# Shaping an antibody Fv against a bacterial DUF2622 protein

The surface this antibody covers on its target, a bacterial DUF2622 domain-containing protein, is mostly helical. Charged side chains lie among small alanines and polar residues, with a strand tyrosine nearby. Every structure and every effect on binding described here comes from computation, not measurement.

Target: MTNFVTRVELHSATSDDYEALHTHMAAKGFKRTIVGGDGVTYNLPSATYSYVGNATTETVRDAARAAANSTGKSSWIVSTEGLSSWYLPNA

Starting Fv: VH: DVQLQESGPGLVKPSQSLSLTCTVTGYSITSGHAWNWIRQFPGNELEWMGYINYLGDTYYNPSLKSRISITRDTSKNQFFLQLNPVTTEDTATYYCARMNTLLDALDYWGQGTLVTVSA VL: DIKMTQSPSLMSASPGEKVTMTCSASSSIGSLYWYQQKPRSSPKPWIYLTDKLVSGVPARFSGSGSGTSYSLTISSMEAEDAATYYCQQYKDNVITFGAGTKLEIK

Co-folded model of the target and the binder:
């Protein structure tokens, strides 16, 4: 099990398009929260998602691209595998 | 090393039930993804029939919904197709295939089994 | 209920020719998938997410498109590329295939 953080930027998109993105991302097991080492759940910034699973970074990126494509909007996507540090509010 | 293999009778009479088994090795059908039945008619047209996902939820082609059932036996790592009743128009090569639910692609296919529906 | 239309149903190409085949959807879809099938074999995944090649697919293949209009291109035809190509979409838990384009070598 490995940790990933993914950021998706949709182009020429409305707030409704980002709500659709969140729905499609959730269907693939992405969450809009992240769990710290303290066991506490935190809210990630806009269009930023955590994923925990046995996958390559390329597969996680491509899964996010599939979700973004389902909105009909073009996108820029970055996925990073590994440890994160943050300053975020409790969920 | 993911492999899918179809098995079942190659000949079925009209008005009877078609039953096929897909045996999966190299991946647990409860660990992820969606587990599909697809058939190919003699004219080479492909038709998606339905799937059972890793949670056990089923989704069917609307054109088959009254006649199809897809089930699984997780202890044997198998999933099953039932189509009832059949007609000669159900003669086809039947494939089982995995859809990678992260990528939405049918990434592994069985070799296919020919089923002939004839009196 | 999305219908997929592939064109042409049959085409021929000489070695070295550029080949383009199309797949149209009855309404907008997010991504398109392509499969190659040779006689007596199951379909093989070929292109996923519209434009990404499956590992081992030769670099002469490419995919493109958006919305309702998609294509598969071979930059320089080779004899081994003779096969039937199917497009596939997935939307709302339903999978739909095109009728296929049979590509023959001249």
């Amino acid at each position: 099990m490995t940790n990933f953080v993914t950021r998706v930027e949709l182009h020429s998109a409305t707030s409704d398009d980002y709500e659709a993105l969140h729905t499609h991302m959730a269907a693939k097991g992405f969450k809009r929260t992240i769990v710290g080492g303290d066991g506490v759940t935190y809210n990630l910034p806009s269009a930023t998602y955590s994923y925990v699973g046995n996958a390559t970074t390329e597969t996680v990126r491509d899964a996010a691209r599939a979700a973004a494509n389902s909105t009909g909007k073009s996108s820029w996507i970055v996925s990073t595998e590994g440890l994160s540090s943050w300053y975020l509010p409790n969920a | 090393d993911v492999q899918l293999q179809e098995s079942g009778p190659g000949l079925v009479k009209p008005s009877q039930s078609l039953s096929l088994t897909c045996t999966v090795t190299g991946y647990s059908i409860t660990s992820g993804h969606a587990w599909n039945w697809i058939r190919q008619f003699p004219g080479n047209e492909l038709e998606w029939m339905g799937y059972i996902n890793y949670l056990g939820d089923t989704y069917y082609n609307p054109s088959l919904k009254s006649r199809i059932s897809i089930t699984r036996d997780t202890s044997k790592n198998q999933f099953f197709l039932q189509l009832n009743p059949v007609t000669t128009e159900d003669t086809a090569t039947y494939y089982c295939a995995r859809m990678n639910t992260l990528l939405d692609a049918l990434d592994y296919w069985g070799q296919g089994t020919l089923v002939t529906v004839s009196a | 209920d999305i219908k997929m239309t592939q064109s042409p149903s049959l085409m021929s190409a000489s070695p070295g020719e550029k080949v383009t085949m199309t797949c149209s959807a009855s309404s907008s879809i997010g991504s398109l998938y392509w499969y190659q099938q040779k006689p007596r074999s199951s379909p093989k995944p070929w292109i996923y997410l519209t434009d990404k090649l499956v590992s081992g697919v030769p670099a002469r293949f490419s995919g493109s498109g958006s919305g309702t209009s998609y294509s598969l291109t071979i930059s320089s035809m080779e004899a081994e590329d003779a096969a039937t190509y199917y497009c596939q979409q997935y939307k709302d838990n339903v999978i739909t295939f095109g009728a296929g384009t049979k590509l023959e070598i001249k």

HC and LC mark the binder's heavy and light chains, each numbered sequentially, and unmarked residues belong to the target.

At the start, HC L102 rests against Y51, T59 and A63, while HC D104 forms a salt bridge with K28. HC L103, LC Y48, LC L49 and LC K52 surround D62. Farther along, LC D51 pairs with R65, and LC S31 hydrogen-bonds to N69.

## CDR-H3 beside K28 and D62

Compared with the starting design, the HC T101Y candidate has about the same predicted affinity. Threonine bonds to K28 through its backbone. Tyrosine keeps that bond, lies against K28 and adds hydrogen bonds to the backbone of K28 and G29. The extra contacts bring no evident benefit, and threonine stays.

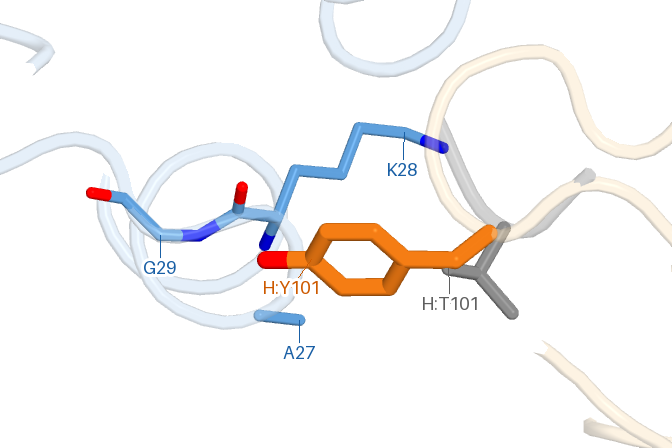
HC T101Y is shown near A27, K28 and G29, with the old side chain gray, the new one orange and target residues blue. Here and below, any dashes link polar atoms that lie close in one sampled model; a bond that most other predictions lack is treated as absent in the text.

The predicted effect of HC L103Y on binding is strongly unfavorable. Leucine sits against D62, but with tyrosine the complex cannot be placed reliably. The longer, rigid ring may not fit this space, and the edit is dropped.

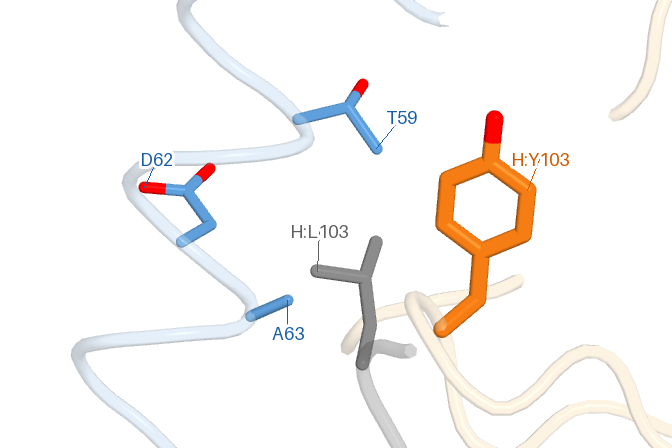
HC L103Y is shown with T59, D62 and A63.

## Both chains along the helical face

Consider HC D104S/LC G30Y/LC Y48I. Predicted affinity falls sharply, and no dependable binding arrangement emerges. The edits remove the charge that pairs with K28, put a ring where glycine grazes N69 and S70, and delete the hydroxyl that bonds to D62. Any of these could be responsible, and none is kept.

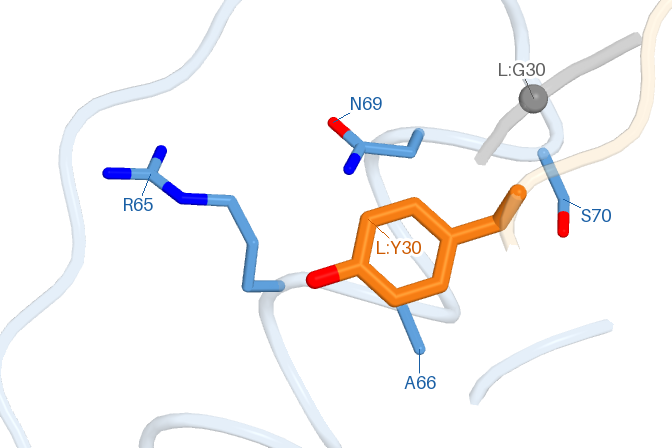
LC G30Y is shown with R65, A66, N69 and S70.

HC T101S/LC T50N, placed in the starting design, shifts predicted binding favorably. Serine preserves the backbone bond to K28. Asparagine just brushes N69, whereas the threonine it replaces has no consistent contact. Such small differences do not explain the gain or show which edit supplies it. The pair is carried forward in the best design so far.

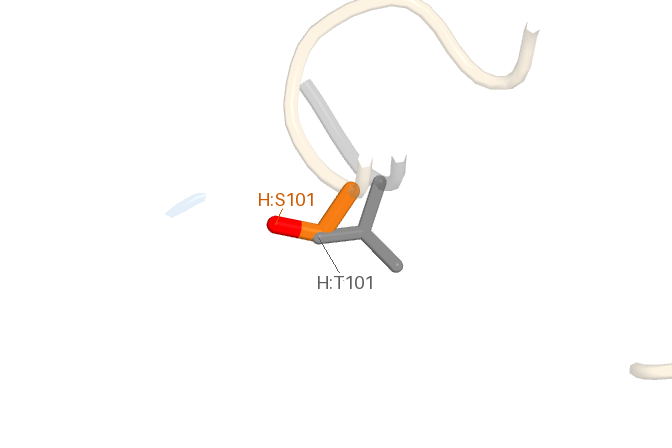
HC T101S is shown, with no target residue close enough to draw.

Against that design, HC L102M/LC G30V/LC Y48D has much lower predicted affinity, and its position on the target is uncertain. Methionine replaces the branched leucine nestled against Y51, T59 and A63, and valine adds bulk near N69. Aspartate puts a negative charge where tyrosine meets the acidic D62. Repulsion is plausible, though the three effects cannot be separated. All are discarded.

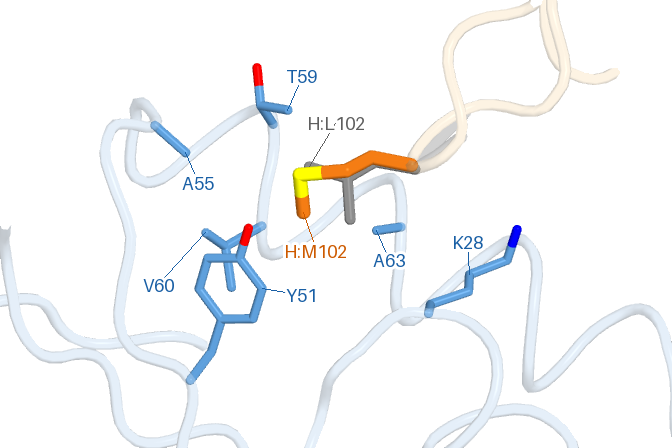
HC L102M is shown with K28, Y51, A55, T59, V60 and A63.

For LC Y48R, the computed effect on binding is severely unfavorable. Tyrosine, a framework residue, both touches and hydrogen-bonds to D62. Arginine might seem a natural partner for that acid, yet it yields no trustworthy complex. The ring's shape probably matters more than charge pairing here, so tyrosine remains.

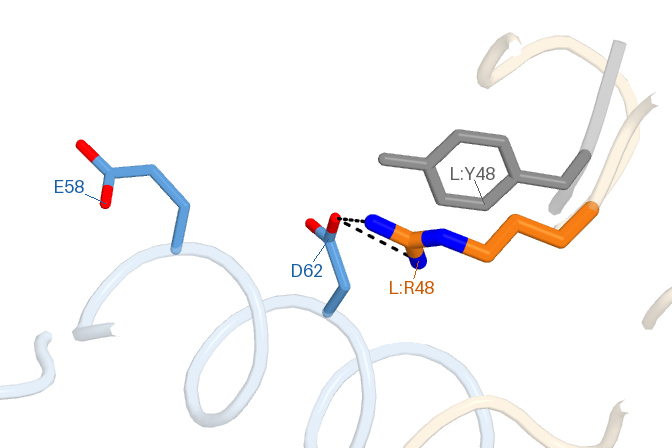
LC Y48R is shown with E58 and D62.

Take HC L103N/LC G30A/LC L49I. Expected affinity drops far below that of the best design so far, with no convincing fit to the target. Asparagine makes the leucine site against D62 polar, alanine adds a methyl near N69 and S70, and isoleucine reshapes the contact with D62 and A66. Losing HC L103 is a suspect, given the tyrosine result, but it is not isolated. The set is rejected.

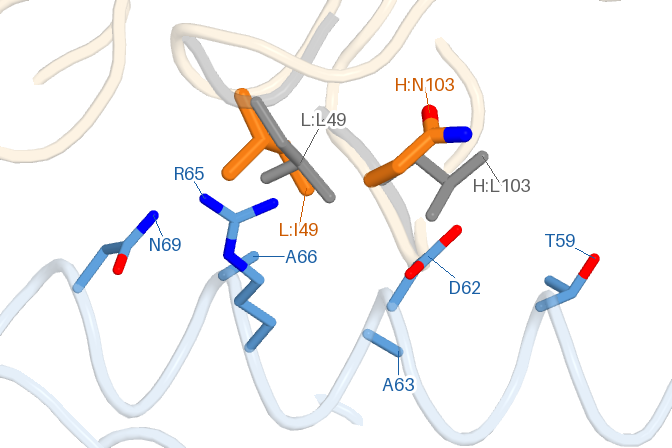
LC L49I and HC L103N are laid onto the earlier design's pose, with T59, D62, A63, R65, A66 and N69.

## Polar contacts at R65, N69 and K28

LC S31D/LC D51S moves predicted binding steeply downward and leaves the binder without a reliable placement. One edit puts a charge on the hydrogen-bond partner of N69, and the other removes the salt bridge to R65. Aspartate's side chain cannot donate a hydrogen bond as serine's can, which may contribute. Neither edit is retained.

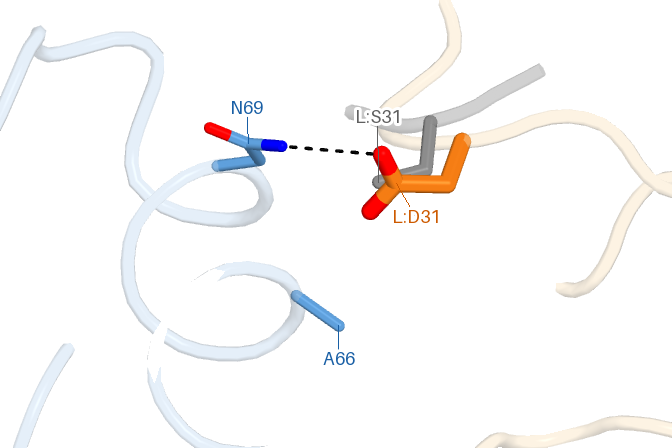
LC S31D is shown with A66 and N69.

The HC S101M candidate is predicted to bind about as well as the best design so far. Methionine makes the same backbone bond to K28 as serine, which stays. With threonine and tyrosine also tolerated, the side chain here seems to matter little.

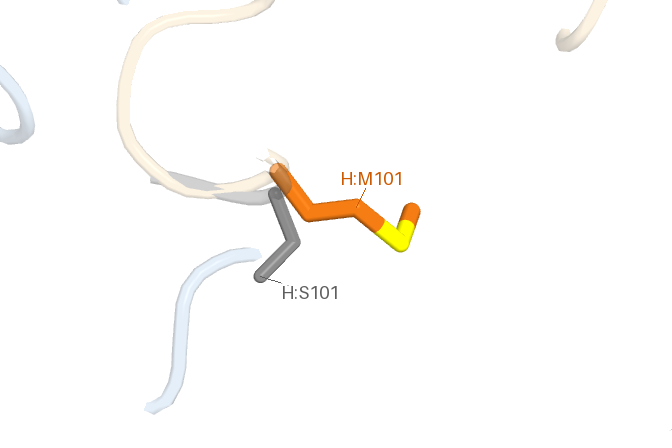
HC S101M is shown, with no target residue near enough to appear.

The net effect of LC G30S/LC D51R on predicted binding is roughly nil. Neither new residue keeps a steady contact, so the light touch on N69 and S70 and the bridge to R65 disappear. The binder shifts: HC S101 and HC L102 lose their backbone bonds to K28, and HC L103 leaves D62. Meanwhile, HC Y54 settles against A26 and G29 and bonds to the A26 backbone. These contacts may offset the losses, so the R65 bridge appears dispensable in this arrangement. The best design so far is unchanged.

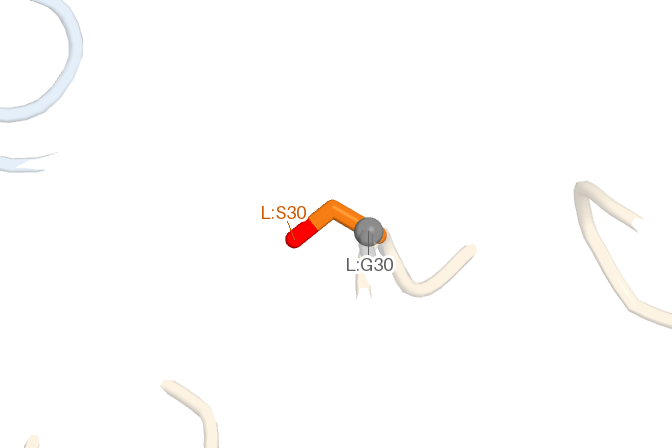
LC G30S is shown with the old binder laid onto the new pose and no target residue close enough to draw.

## The light-chain loops over A66

Consider LC S31N. Relative to the best design so far, predicted affinity is raised. Serine bonds to N69. Asparagine keeps that link while also lying against A66 and bonding to its backbone. Its longer amide, both a donor and an acceptor, probably bridges two points on the helix that serine does not. The edit is carried forward.

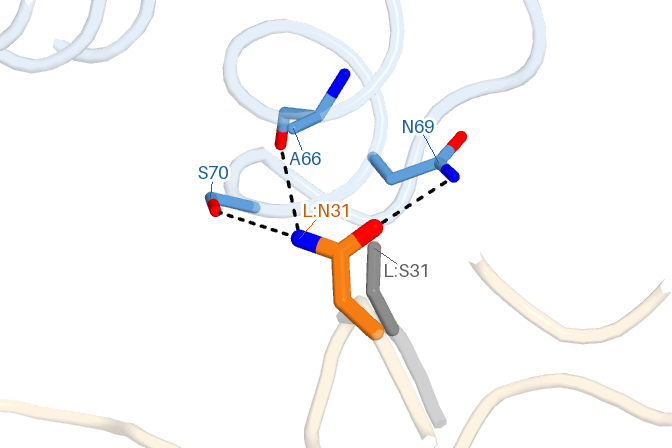
LC S31N is shown with A66, N69 and S70.

LC G30P/LC N31V, placed in that design, shifts predicted binding heavily for the worse. Neither residue holds a contact with the target. Valine has no polar group to replace the amide's bonds to A66 and N69, and proline may constrain the loop. The binder moves, HC L103 and LC L49 leave D62, and HC L102 loses its bond to K28. New contacts from HC Y54 and HC S101 apparently cannot compensate, and both edits are dropped.

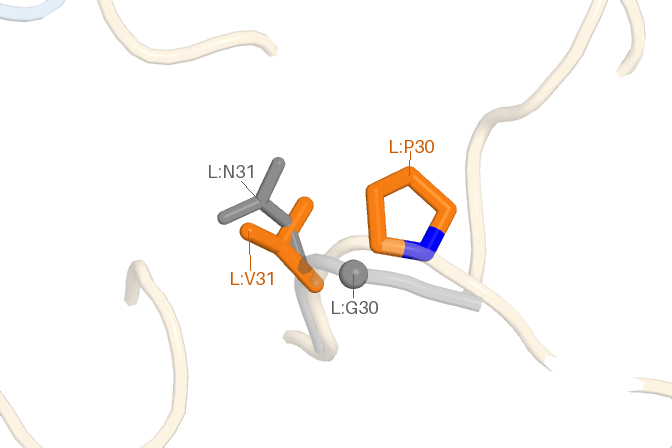
LC N31V and LC G30P are shown with the old binder laid onto the new pose and no target residue within drawing range.

The HC L55K/HC M99L/LC L49I candidate has higher predicted affinity than the best design so far. Neither heavy-chain position touches the target consistently, before or after. LC I49 keeps leucine's contacts with D62 and A66 and adds both packing and a backbone hydrogen bond with R65. LC K52 also gains a salt bridge to E58.

Isoleucine's branch near the backbone may seat CDR-L2 more snugly, though the heavy-chain edits could act indirectly. LC L49I also appears in an earlier rejected set, showing that a combination's result need not describe each member. All three edits are kept.

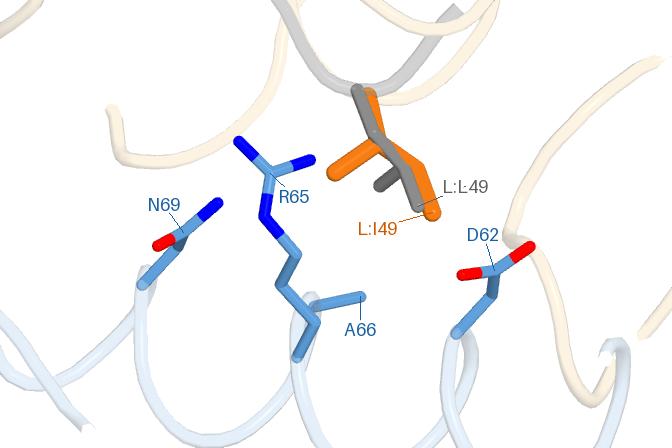
LC L49I is shown with D62, R65, A66 and N69.

The predicted effect of LC G30Y/LC N31Y/LC D51Y on binding is very unfavorable. LC Y30 gains packing and a hydrogen bond at N69. However, LC Y31 only rests on A66, losing asparagine's bonds to A66, N69 and, in the best design so far, S70. LC Y51 gives up R65. The binder shifts, and despite new CDR-H3 contacts with K28 and F30, HC L103 loses T59 and D62. Three rings seem a poor substitute for this polar network, and none is adopted.

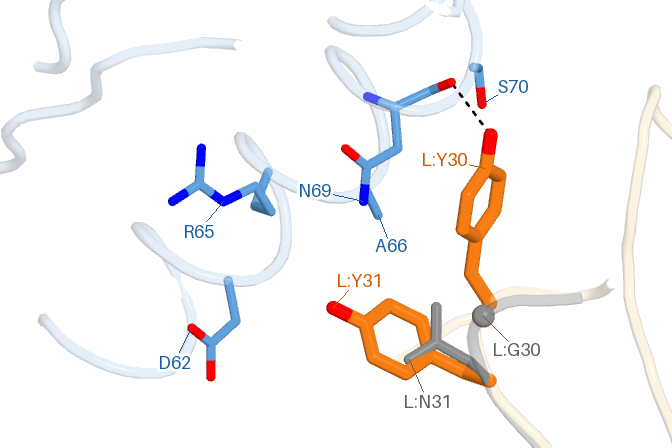
LC N31Y and LC G30Y are shown with the old binder laid onto the new pose, beside D62, R65, A66, N69 and S70.

Now take HC L103H/LC N31W/LC K52H. Computed affinity is greatly lowered, and the complex cannot be modelled with confidence. Rings replace the leucine on T59 and D62, the amide on A66, N69 and S70, and the lysine bridging E58 and D62. A mostly neutral histidine could ease lysine's repulsion from nearby R61, but would probably forfeit both salt bridges. The individual costs are unknown, and the set is discarded.

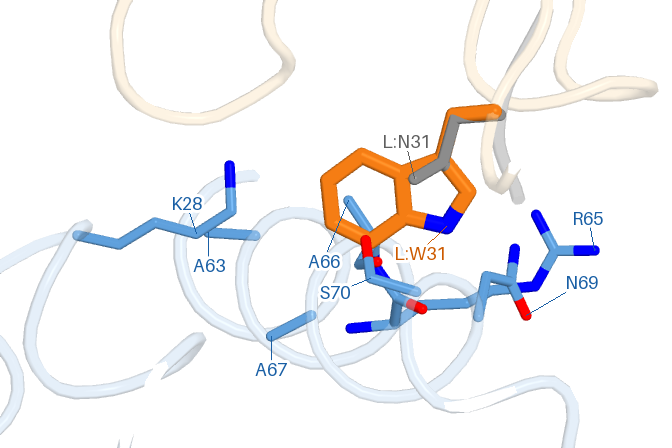
LC N31W is laid onto the earlier design's pose, with K28, A63, R65, A66, A67, N69 and S70.

## What this surface asks of a binder

The best design overall carries HC L55K/HC M99L/HC T101S and LC S31N/LC L49I/LC T50N. Its interface is modelled confidently, and its predicted binding is far better than at the start.

Final Fv: VH: DVQLQESGPGLVKPSQSLSLTCTVTGYSITSGHAWNWIRQFPGNELEWMGYINYKGDTYYNPSLKSRISITRDTSKNQFFLQLNPVTTEDTATYYCARLNSLLDALDYWGQGTLVTVSA VL: DIKMTQSPSLMSASPGEKVTMTCSASSSIGNLYWYQQKPRSSPKPWIYINDKLVSGVPARFSGSGSGTSYSLTISSMEAEDAATYYCQQYKDNVITFGAGTKLEIK

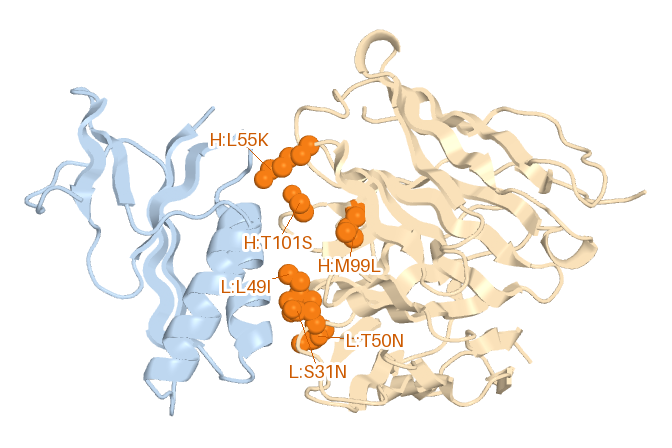
The whole final complex shows the target in pale blue, the binder in pale orange and side chains that differ from the start as orange spheres.

The predictions favor aliphatic side chains against the helical face: HC L102 on Y51, T59 and A63, HC L103 on T59 and D62, and LC I49 on D62, R65 and A66. They favor an amide at LC 31, the one gain traced to a single edit, bonding to A66, N69 and S70.

Complementary charges complete the modelled interface, with HC D104 facing K28, LC K52 facing E58 and D62, and LC D51 facing R65, although that last pair can be traded for another arrangement. HC 101 accepts varied side chains, and LC 30 is best left small.

The clearest things to avoid are tyrosine at HC 103 and arginine in place of LC Y48, each very costly to predicted binding on its own. Aspartate, valine or aromatic rings at LC 31 also look risky, though they are tested only in combination.